# Tuning a minibinder against SecB

The starting design is an 82-residue minibinder, and its target is the preprotein translocase subunit SecB from Oscillibacter.

Target sequence: MVNVDLVFQKVPELHIKINFNPNEEKNLEIGVNSPFSINYADDNKHYTAILEQRVVSKDDPEQFSIYLKIEGYFDCDEITNDQMKKEVHVQSYYRLFPYAQSLVAQMCVVAGLPPLMIKPIKMSFEDVVITPK

Starting design: FFPNGNGGTLIWPLRPPDDPEEYVEQAMYDYFEDLDEEPTERQKRRLRRFMRRMRRELDAGRITRLEFWQALHLHLIEVVND

In silico complex, binder last:
Amino acid sequence: MVNVDLVFQKVPELHIKINFNPNEEKNLEIGVNSPFSINYADDNKHYTAILEQRVVSKDDPEQFSIYLKIEGYFDCDEITNDQMKKEVHVQSYYRLFPYAQSLVAQMCVVAGLPPLMIKPIKMSFEDVVITPK
Amino acid sequence: FFPNGNGGTLIWPLRPPDDPEEYVEQAMYDYFEDLDEEPTERQKRRLRRFMRRMRRELDAGRITRLEFWQALHLHLIEVVND
């Protein structure tokens, strides 16, 4: 199993729009899309993982939306084959997702709303697409 | 590239339910069920201990019902990622 180490992360973009009265709604149906990709450095020992959260009210995106982009900067064991890349992809997703989950909930709390707890996908090695350089 | 299925749909309750502790504990099991997992005994104990503490704060009037609901959910996020 490949070892990965999250060195630091940053949030280059964070946006929330709220255009509904929470006192007039009991619940909202929320759509979540969470693109995740990795850009490897040439040495195959460092990489940047990019996790986005695109959260919208399914009835009306103008009613409620969140956009969040997290960049994680990682060190790893030297990657020498595609199986290791798949392991890195899955591990990095699960390492970064809790930050996204926490930030989405906190953005809602700051805005005076109850926390919204987004869920991770169950990511398997078969789900990982490796694009040649 | 991400698969189109890396998102999903959820229902976001905007008001605390009648039994917030029961709701939050069930949400923990549902979270792990979606991953084909179960919460650990440590995770269960952490959540239950926190909920008992927050219930005492609420009963004592030191926090509001909204603060109680927010605290339970935020702690759930910490617990499931422990």

The binder's Gly8, Leu10 and Trp12 pair backbone to backbone with the target strand running from Leu28 to Val32. Its first and third helices lie against a target loop spanning Leu113 to Lys122. All structures and binding effects here are computed, and none is measured. Each step changes the baseline, meaning the best design so far.

## 1. Leu10Phe/Leu14Arg

The binder's strand residue Leu10 touches target Ile30, Leu116 and Ile118, while Leu14, in the following loop, nestles among target Phe20, Glu25 to Leu28, and Pro114. With Leu10Phe/Leu14Arg in place, predicted binding falls sharply. No reliable complex emerges. Charge may suit Leu14's partly hydrophobic site poorly, though either change could be responsible.

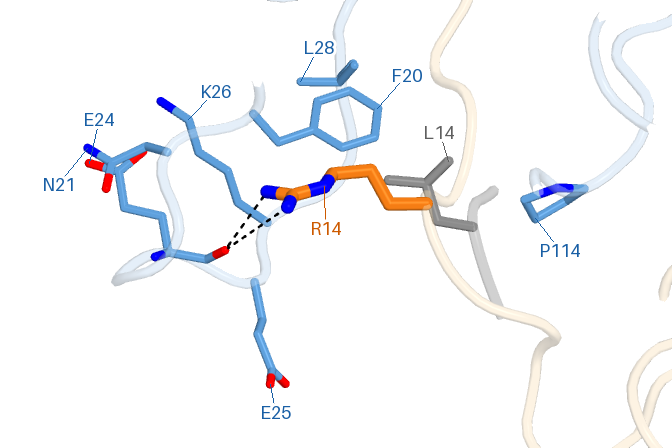
Leu14Arg near target Phe20, Leu28 and Pro114, with the old side chain gray, the new one orange and target residues blue. These views use one predicted model apiece and draw its polar contacts as dashes; the text counts only contacts that most of the models share.

## 2. Arg15Gln/Gln70Arg

The binder's loop residue Arg15 hydrogen-bonds to the backbone of target Asn23. Gln70, in its third helix, touches target Val109 and Pro115 and bonds to the Leu113 backbone. Arg15Gln/Gln70Arg likely favors complex formation and becomes the baseline. Gln15 bonds to the backbone of target Pro22 and Glu25, while Arg70 keeps only Val109. The shorter amide may fit that loop better, but the changes are not separated.

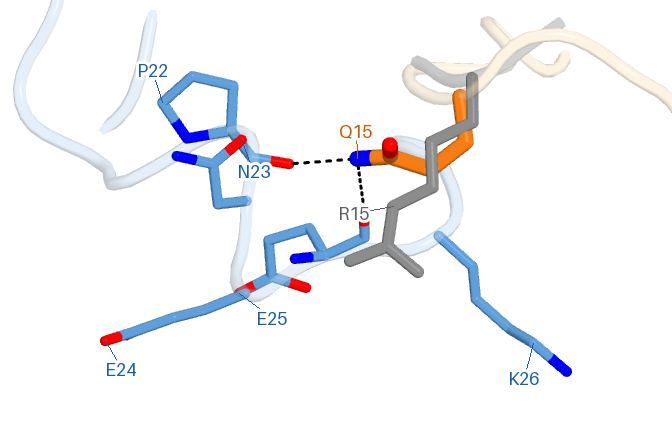
Arg15Gln beside target Pro22, Asn23 and Glu25.

## 3. Pro3Ala

Pro3, in the binder's N-terminal loop, has no persistent target contact. Our model suggests that Pro3Ala does not appreciably affect recognition, so the baseline stands. The alanine only grazes target Phe36, apparently too little to matter.

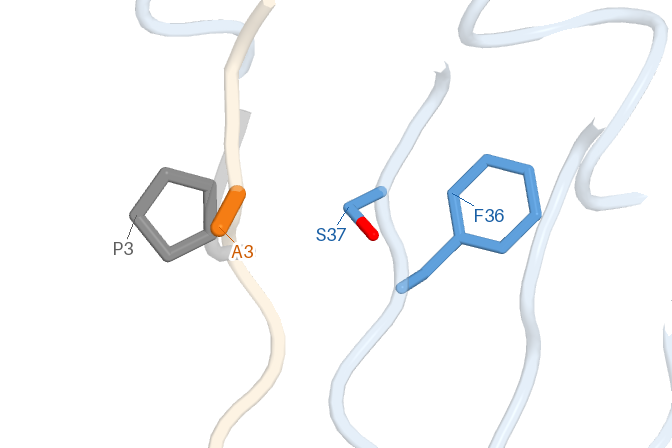
Pro3Ala near target Phe36 and Ser37.

## 4. Tyr31Thr/Leu74Val

Tyr31, in the binder's first helix, covers target Met117, Lys119 and Pro120, and Leu74, in the third, meets target Pro115. With both changes in place, predicted binding drops steeply, and they are discarded. Thr31 reaches only Met117, and Val74 just brushes Val109 and Pro115. These shorter side chains probably leave the target loop poorly covered.

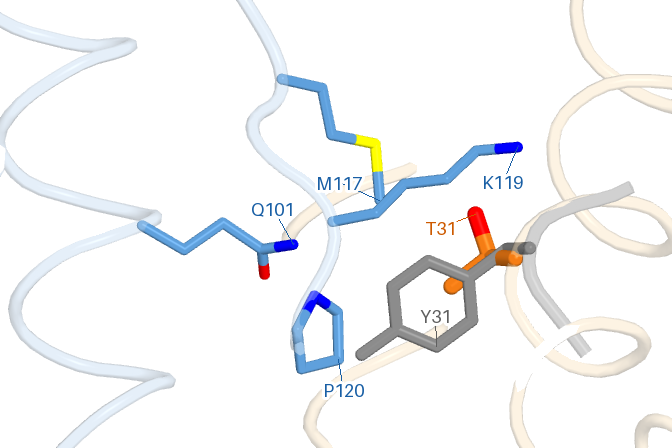
Tyr31Thr beside target Met117, Lys119 and Pro120.

## 5. Leu10Phe/Leu35Phe

The binder's Leu10 rests on target Ile30 and Leu116, and its first-helix Leu35 on target Pro120 and Lys122. This pair likely disfavors complex formation and is dropped. Phe10 retains its partners and Phe35 adds target Tyr94, but hydrogen bonds from binder Thr9 to target Lys58 and from binder Trp12 to target Pro114 disappear. Extra bulk may unsettle the strand. Since a complex still forms with Phe10, suspicion for step 1 falls on Arg14.

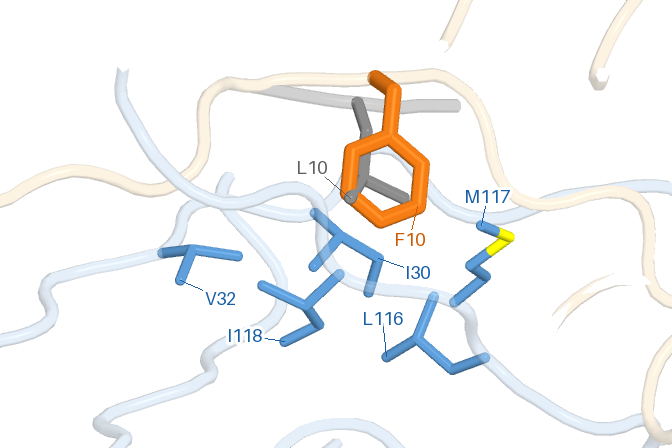
Leu10Phe beside target Ile30 and Leu116.

## 6. Asn6Asp/Trp12Tyr/Trp69Phe

The binder's loop residue Asn6 pairs with the backbone of target Ser34, and its third-helix Trp69 skims target Pro114. Its strand residue Trp12 sits among target Leu28, Ile30, Phe64, Cys108 and Leu113 to Leu116. Our model suggests that these changes hinder recognition, and none is kept. Tyr12 loses Cys108, Leu113 and Pro115, Asp6 loses the pairing, and Phe69 has no lasting contact. An underfilled tryptophan pocket is one plausible cause.

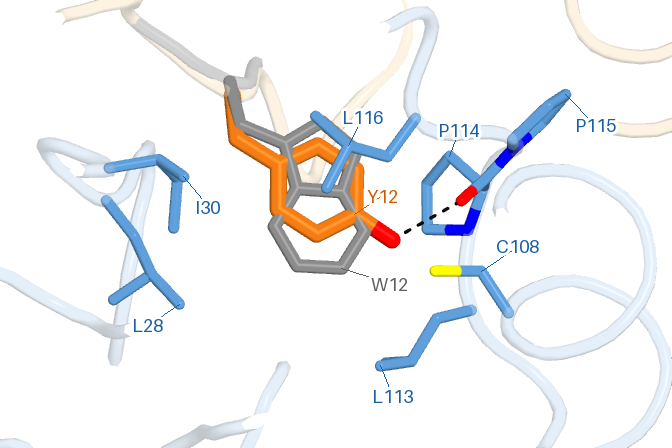
Trp12Tyr among target Leu28, Ile30, Cys108 and Leu113 to Leu116.

## 7. Gln15Phe

The binder's Gln15 bonds to the backbone of target Pro22 and Glu25. With Gln15Phe in place, predicted binding falls, so glutamine stays. The ring leans on target Asn23 but cannot replace the hydrogen bonds, which suggests that this site prefers a polar group.

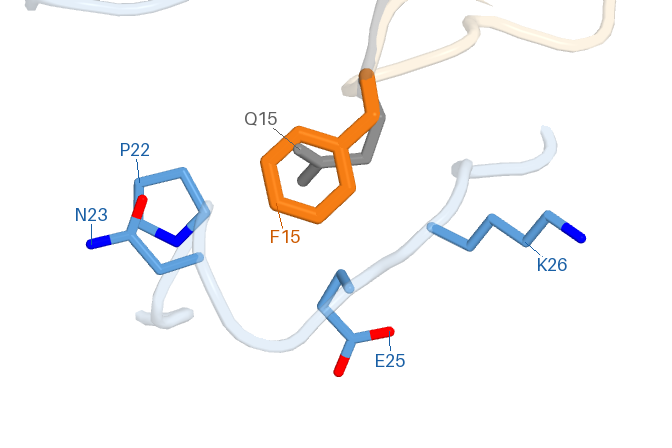
Gln15Phe beside target Pro22, Asn23 and Glu25.

## 8. Phe2Ile/Leu14Lys

The binder's N-terminal Phe2 lightly touches target Phe36 and His89, while Leu14 sits against target Phe20, Leu28 and Pro114. Phe2Ile/Leu14Lys likely disfavors complex formation strongly and is rejected. The binder finds no dependable placement. As in step 1, a positive charge at position 14 is the suspect, though Ile2 may contribute.

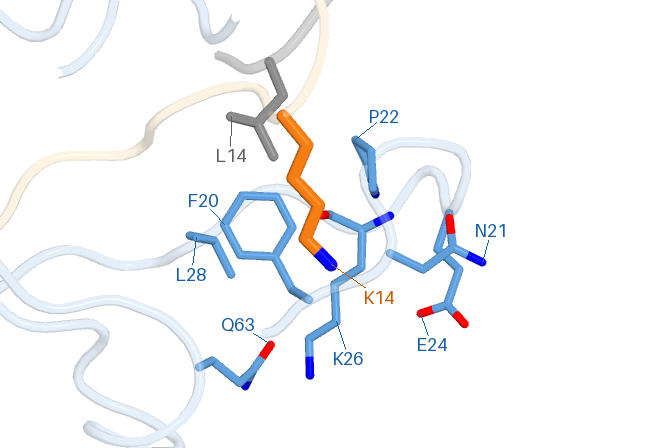
Leu14Lys near target Phe20, Lys26 and Leu28.

## 9. Leu14Glu/Leu76Ile

The binder's Leu14 occupies that same site, and its third-helix Leu76 contacts target Met117. Our model suggests that Leu14Glu/Leu76Ile severely hinders recognition, and the baseline holds. Again there is no credible complex. Ile76 is not tested alone, but charge of either sign seems unwelcome at position 14.

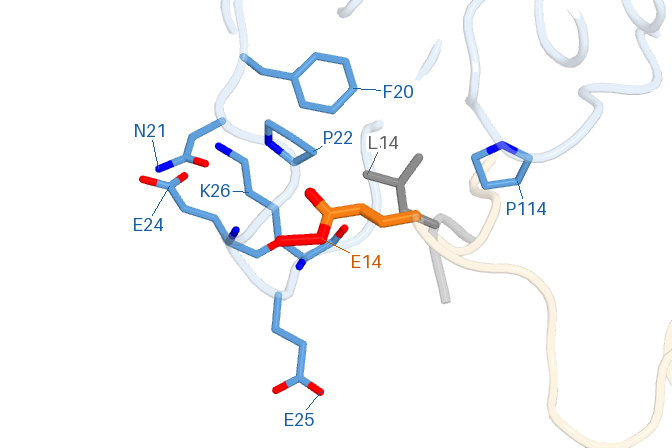
Leu14Glu near target Phe20, Glu25 and Pro114.

## 10. Asn6Gln/Ile11Leu

The binder's Asn6 pairs with target Ser34, and its strand residue Ile11 lies over target Asn27 and Glu29. With these changes in place, predicted binding stays about level, and they are not adopted. Gln6 preserves the pairing and touches target Ile121, while Leu11 loses Glu29. Such conservative swaps probably leave the strand in register.

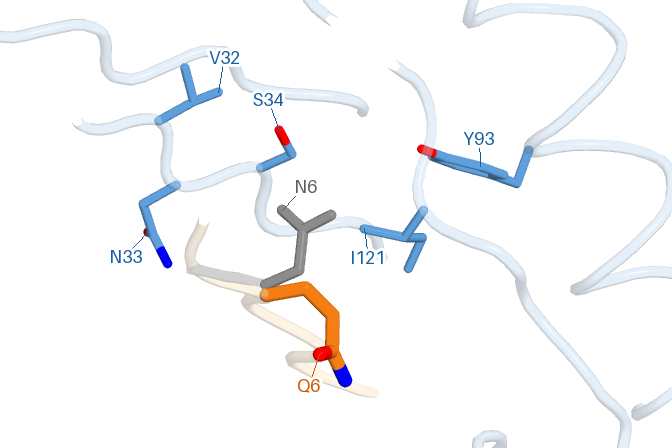
Asn6Gln near target Ser34 and Ile121.

## 11. Leu66Arg

Leu66, in the binder's third helix, makes no sustained contact with the target. Leu66Arg likely favors complex formation and joins the baseline. Arginine makes none either, so contacts do not explain the gain. Longer-range electrostatics or an effect on the binder's own fold are possibilities.

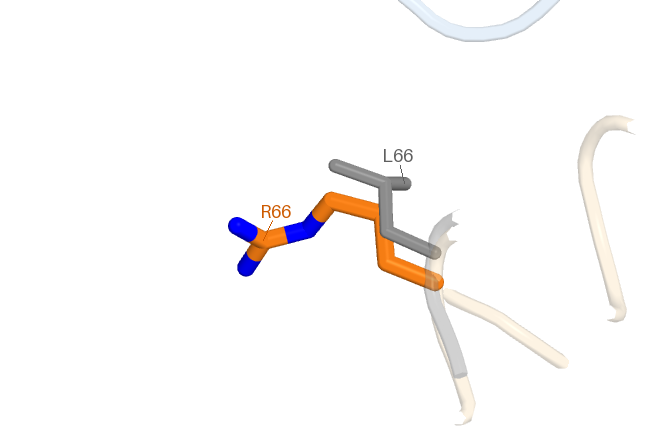
Leu66Arg, with no target residue close enough to draw.

## 12. Asp30Tyr/Asn81Trp

Asp30, in the binder's first helix, grazes target Lys119. Asn81, ending the third, touches target Pro98 and hydrogen-bonds to Gln101. Our model suggests that this pair greatly hinders recognition, and it is set aside. Tyr30 still only grazes Lys119, and Trp81 rests on Gln101 without the bond. The binder shifts, gaining third-helix contacts but losing some from Thr9, Leu10 and Trp12. The large indole may push it out of position.

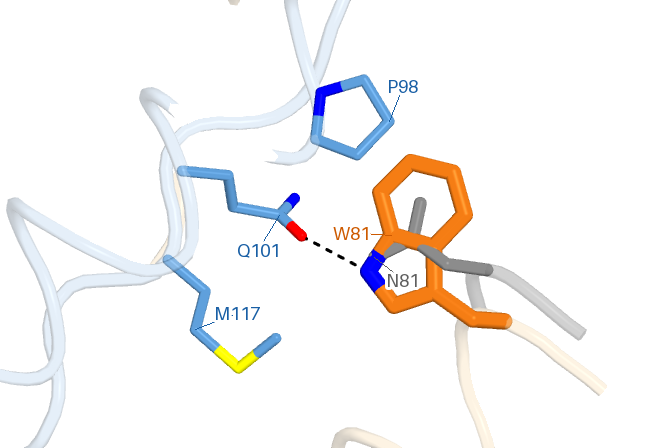
Asn81Trp beside target Pro98, Gln101 and Met117.

## 13. Phe2Ile/Leu14Tyr/Asp30Asn

In this baseline the binder's Phe2 contacts target His89, Val128 and Val129, Leu14 holds its site by target Phe20, and Asp30 skims target Lys119. With all three changes in place, predicted binding collapses, and none is retained. No trustworthy arrangement emerges. Tyrosine is uncharged, so position 14 may select for shape too, although Ile2 and Asn30 cloud that reading.

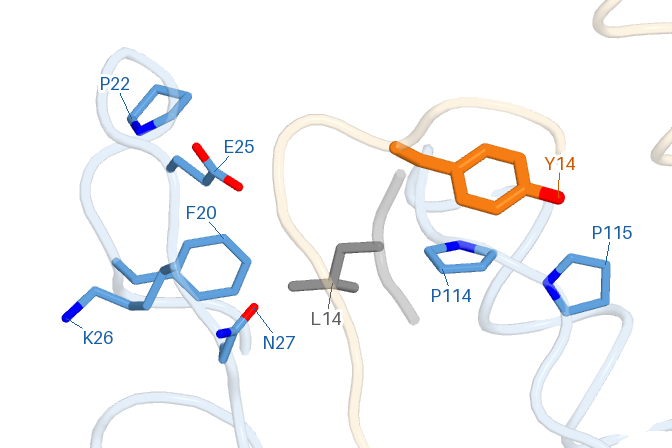
Leu14Tyr near target Phe20, Lys26 and Pro114.

## 14. Pro3Ile/Gln15Met

The binder's Pro3 now rests on target Pro35 and Phe36, and Gln15 bonds to target Pro22 and Glu25. Pro3Ile/Gln15Met likely disfavors complex formation, leaving the baseline unchanged. Ile3 touches target Met123 instead, and Met15 meets Asn23 without the hydrogen bonds. This echoes step 7, so losing the amide probably contributes.

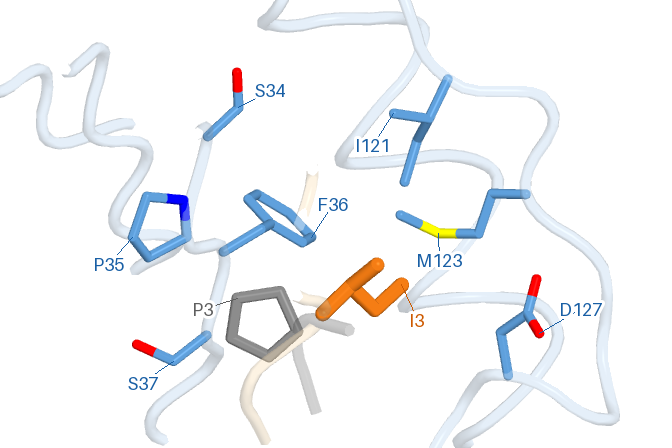
Pro3Ile near target Pro35, Phe36 and Met123.

## 15. Pro3Ala/Arg49Glu/His73Ile

The binder's Pro3 touches target Pro35 and Phe36, its second-helix Arg49 has no regular partner on the target, and its third-helix His73 lies on target Pro115. Our model suggests that these changes enhance recognition, and all enter the baseline.

Ala3 forms a backbone hydrogen bond with target Phe36, Ile73 keeps Pro115, and Glu49 stays out of contact. Binder Val80 gains target Met117, while Leu10, Trp12 and Tyr31 each shed some packing. Alanine offers a backbone NH that proline lacks, and isoleucine suits a nonpolar ring. However, Pro3Ala alone was neutral in step 3, so no single change can claim the gain.

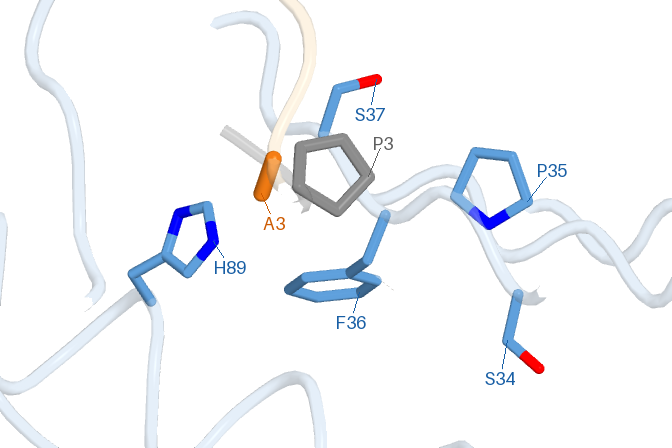
Pro3Ala beside target Pro35 and Phe36.

## 16. Asp36Gly

Asp36, just past the binder's first helix, forms a salt bridge with target Lys122. With Asp36Gly in place, predicted binding stays roughly level, and aspartate remains. Glycine scarcely reaches the lysine, suggesting that this bridge adds little, perhaps because water competes for both charges.

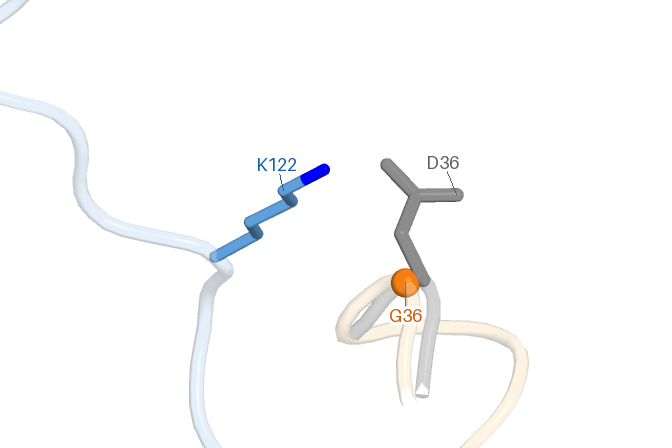
Asp36Gly beside target Lys122.

## 17. Asn4Pro/Leu35Met/Arg70Glu

The binder's loop residue Asn4 brushes target Ile121, Leu35 contacts target Pro120 and Lys122, and Arg70 contacts target Val109 and Pro115. This trio likely leaves complex formation largely unaffected and is not taken forward. Pro4 grazes target Phe36, Met35 trades Pro120 for Tyr94, and Glu70 keeps both partners. Unless effects cancel, packing seems to matter more than charge at position 70.

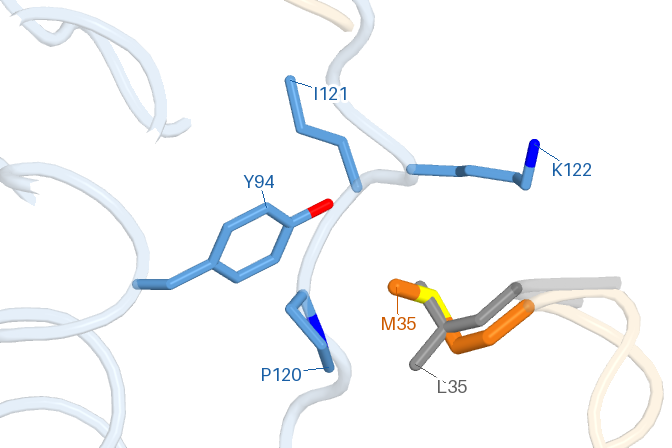
Leu35Met among target Tyr94, Pro120 and Lys122.

## 18. Phe2Trp/Leu10Arg

The binder's Phe2 lies against target Pro35, and Leu10 both pairs with and rests on target Ile30. Our model suggests that Phe2Trp/Leu10Arg strongly hinders recognition, so it is discarded. Trp2 makes only glancing contacts. Arg10 retains the backbone pairing but loses the packing, and binder Trp12 loses its bond to target Pro115. Charge probably fits badly in this hydrophobic groove.

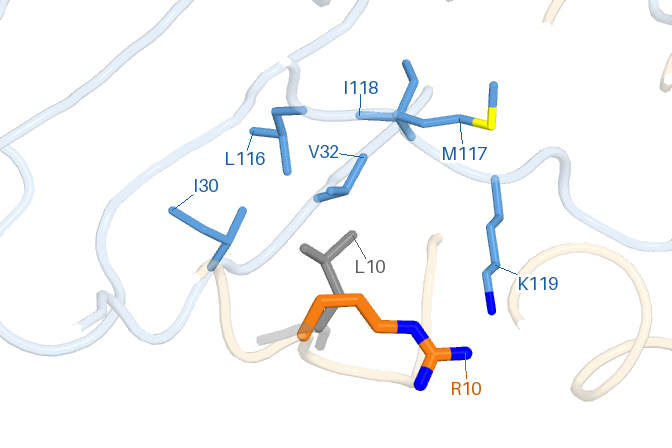
Leu10Arg among target Ile30, Leu116 and Ile118.

## 19. Ala3Ile/Leu10Tyr

The binder's Ala3 bonds to the backbone of target Phe36, and Leu10 sits on target Ile30. With Ala3Ile/Leu10Tyr in place, predicted binding falls steeply, and the baseline stays. Ile3 loses its bond. Tyr10 keeps the strand pairing but turns toward target Val32, Ile118 and Lys119. Binder Tyr23 gains contacts, while Trp12, Leu14 and Gln15 each lose some. Every replacement tried at position 10 is larger than leucine, so crowding may be the common problem, though none is isolated.

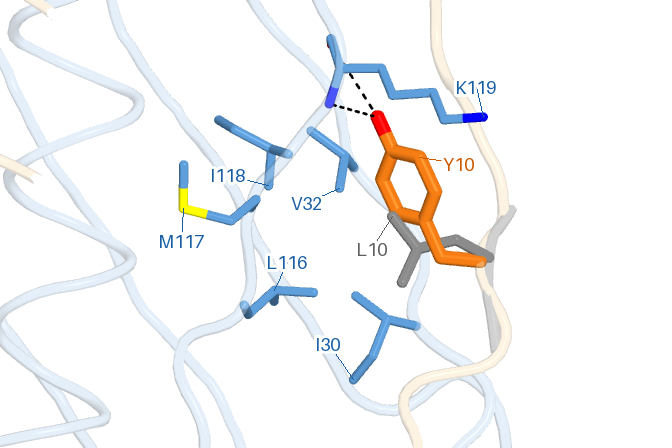
Leu10Tyr among target Ile30, Val32, Ile118 and Lys119.

## The best design and what SecB wants

The best design comes from step 15 and carries Pro3Ala/Arg15Gln/Arg49Glu/Leu66Arg/Gln70Arg/His73Ile. Its interface is modelled with confidence, and its predicted binding is far better than the starting design's.

Final design: FFANGNGGTLIWPLQPPDDPEEYVEQAMYDYFEDLDEEPTERQKRRLREFMRRMRRELDAGRITRREFWRALILHLIEVVND

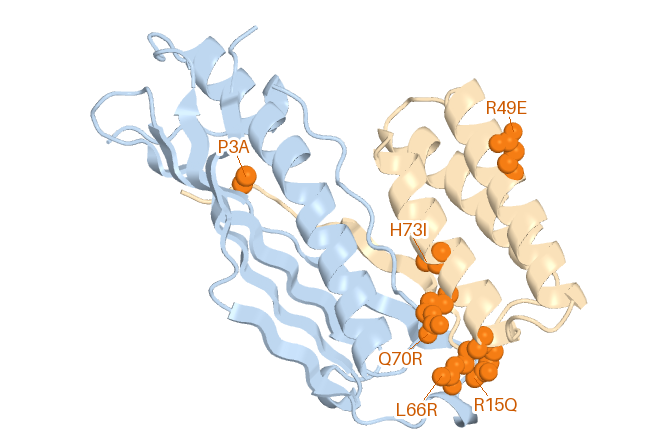
The whole final complex, with the target pale blue, the binder pale orange and side chains that differ from the start as orange spheres.

The predictions favor a binder strand paired along target Leu28 to Val32, with backbone bonds continuing to Ser34 and Phe36. That strand and its adjoining loop appear to need leucine-sized hydrophobic side chains at positions 10 and 14, and tryptophan at 12 to fill the pocket by target Phe64 and Cys108. Position 15 does best with glutamine, which can bond to the target backbone.

On the binder's helices, the models favor broad coverage of target Pro115, Met117 and Pro120 by Tyr31, Leu35, Ile73, Leu74, Leu76, Ile77 and Val80, with a small polar Asn81 meeting target Gln101. Arg66 helps without a direct contact, while the charges at binder positions 36 and 70 look negotiable.

Most evidence comes from combined changes, but the predictions argue against charge or aromatic bulk at binder positions 10 and 14, a nonpolar residue at 15, smaller side chains at 12, 31 and 74, and a large ring at 81.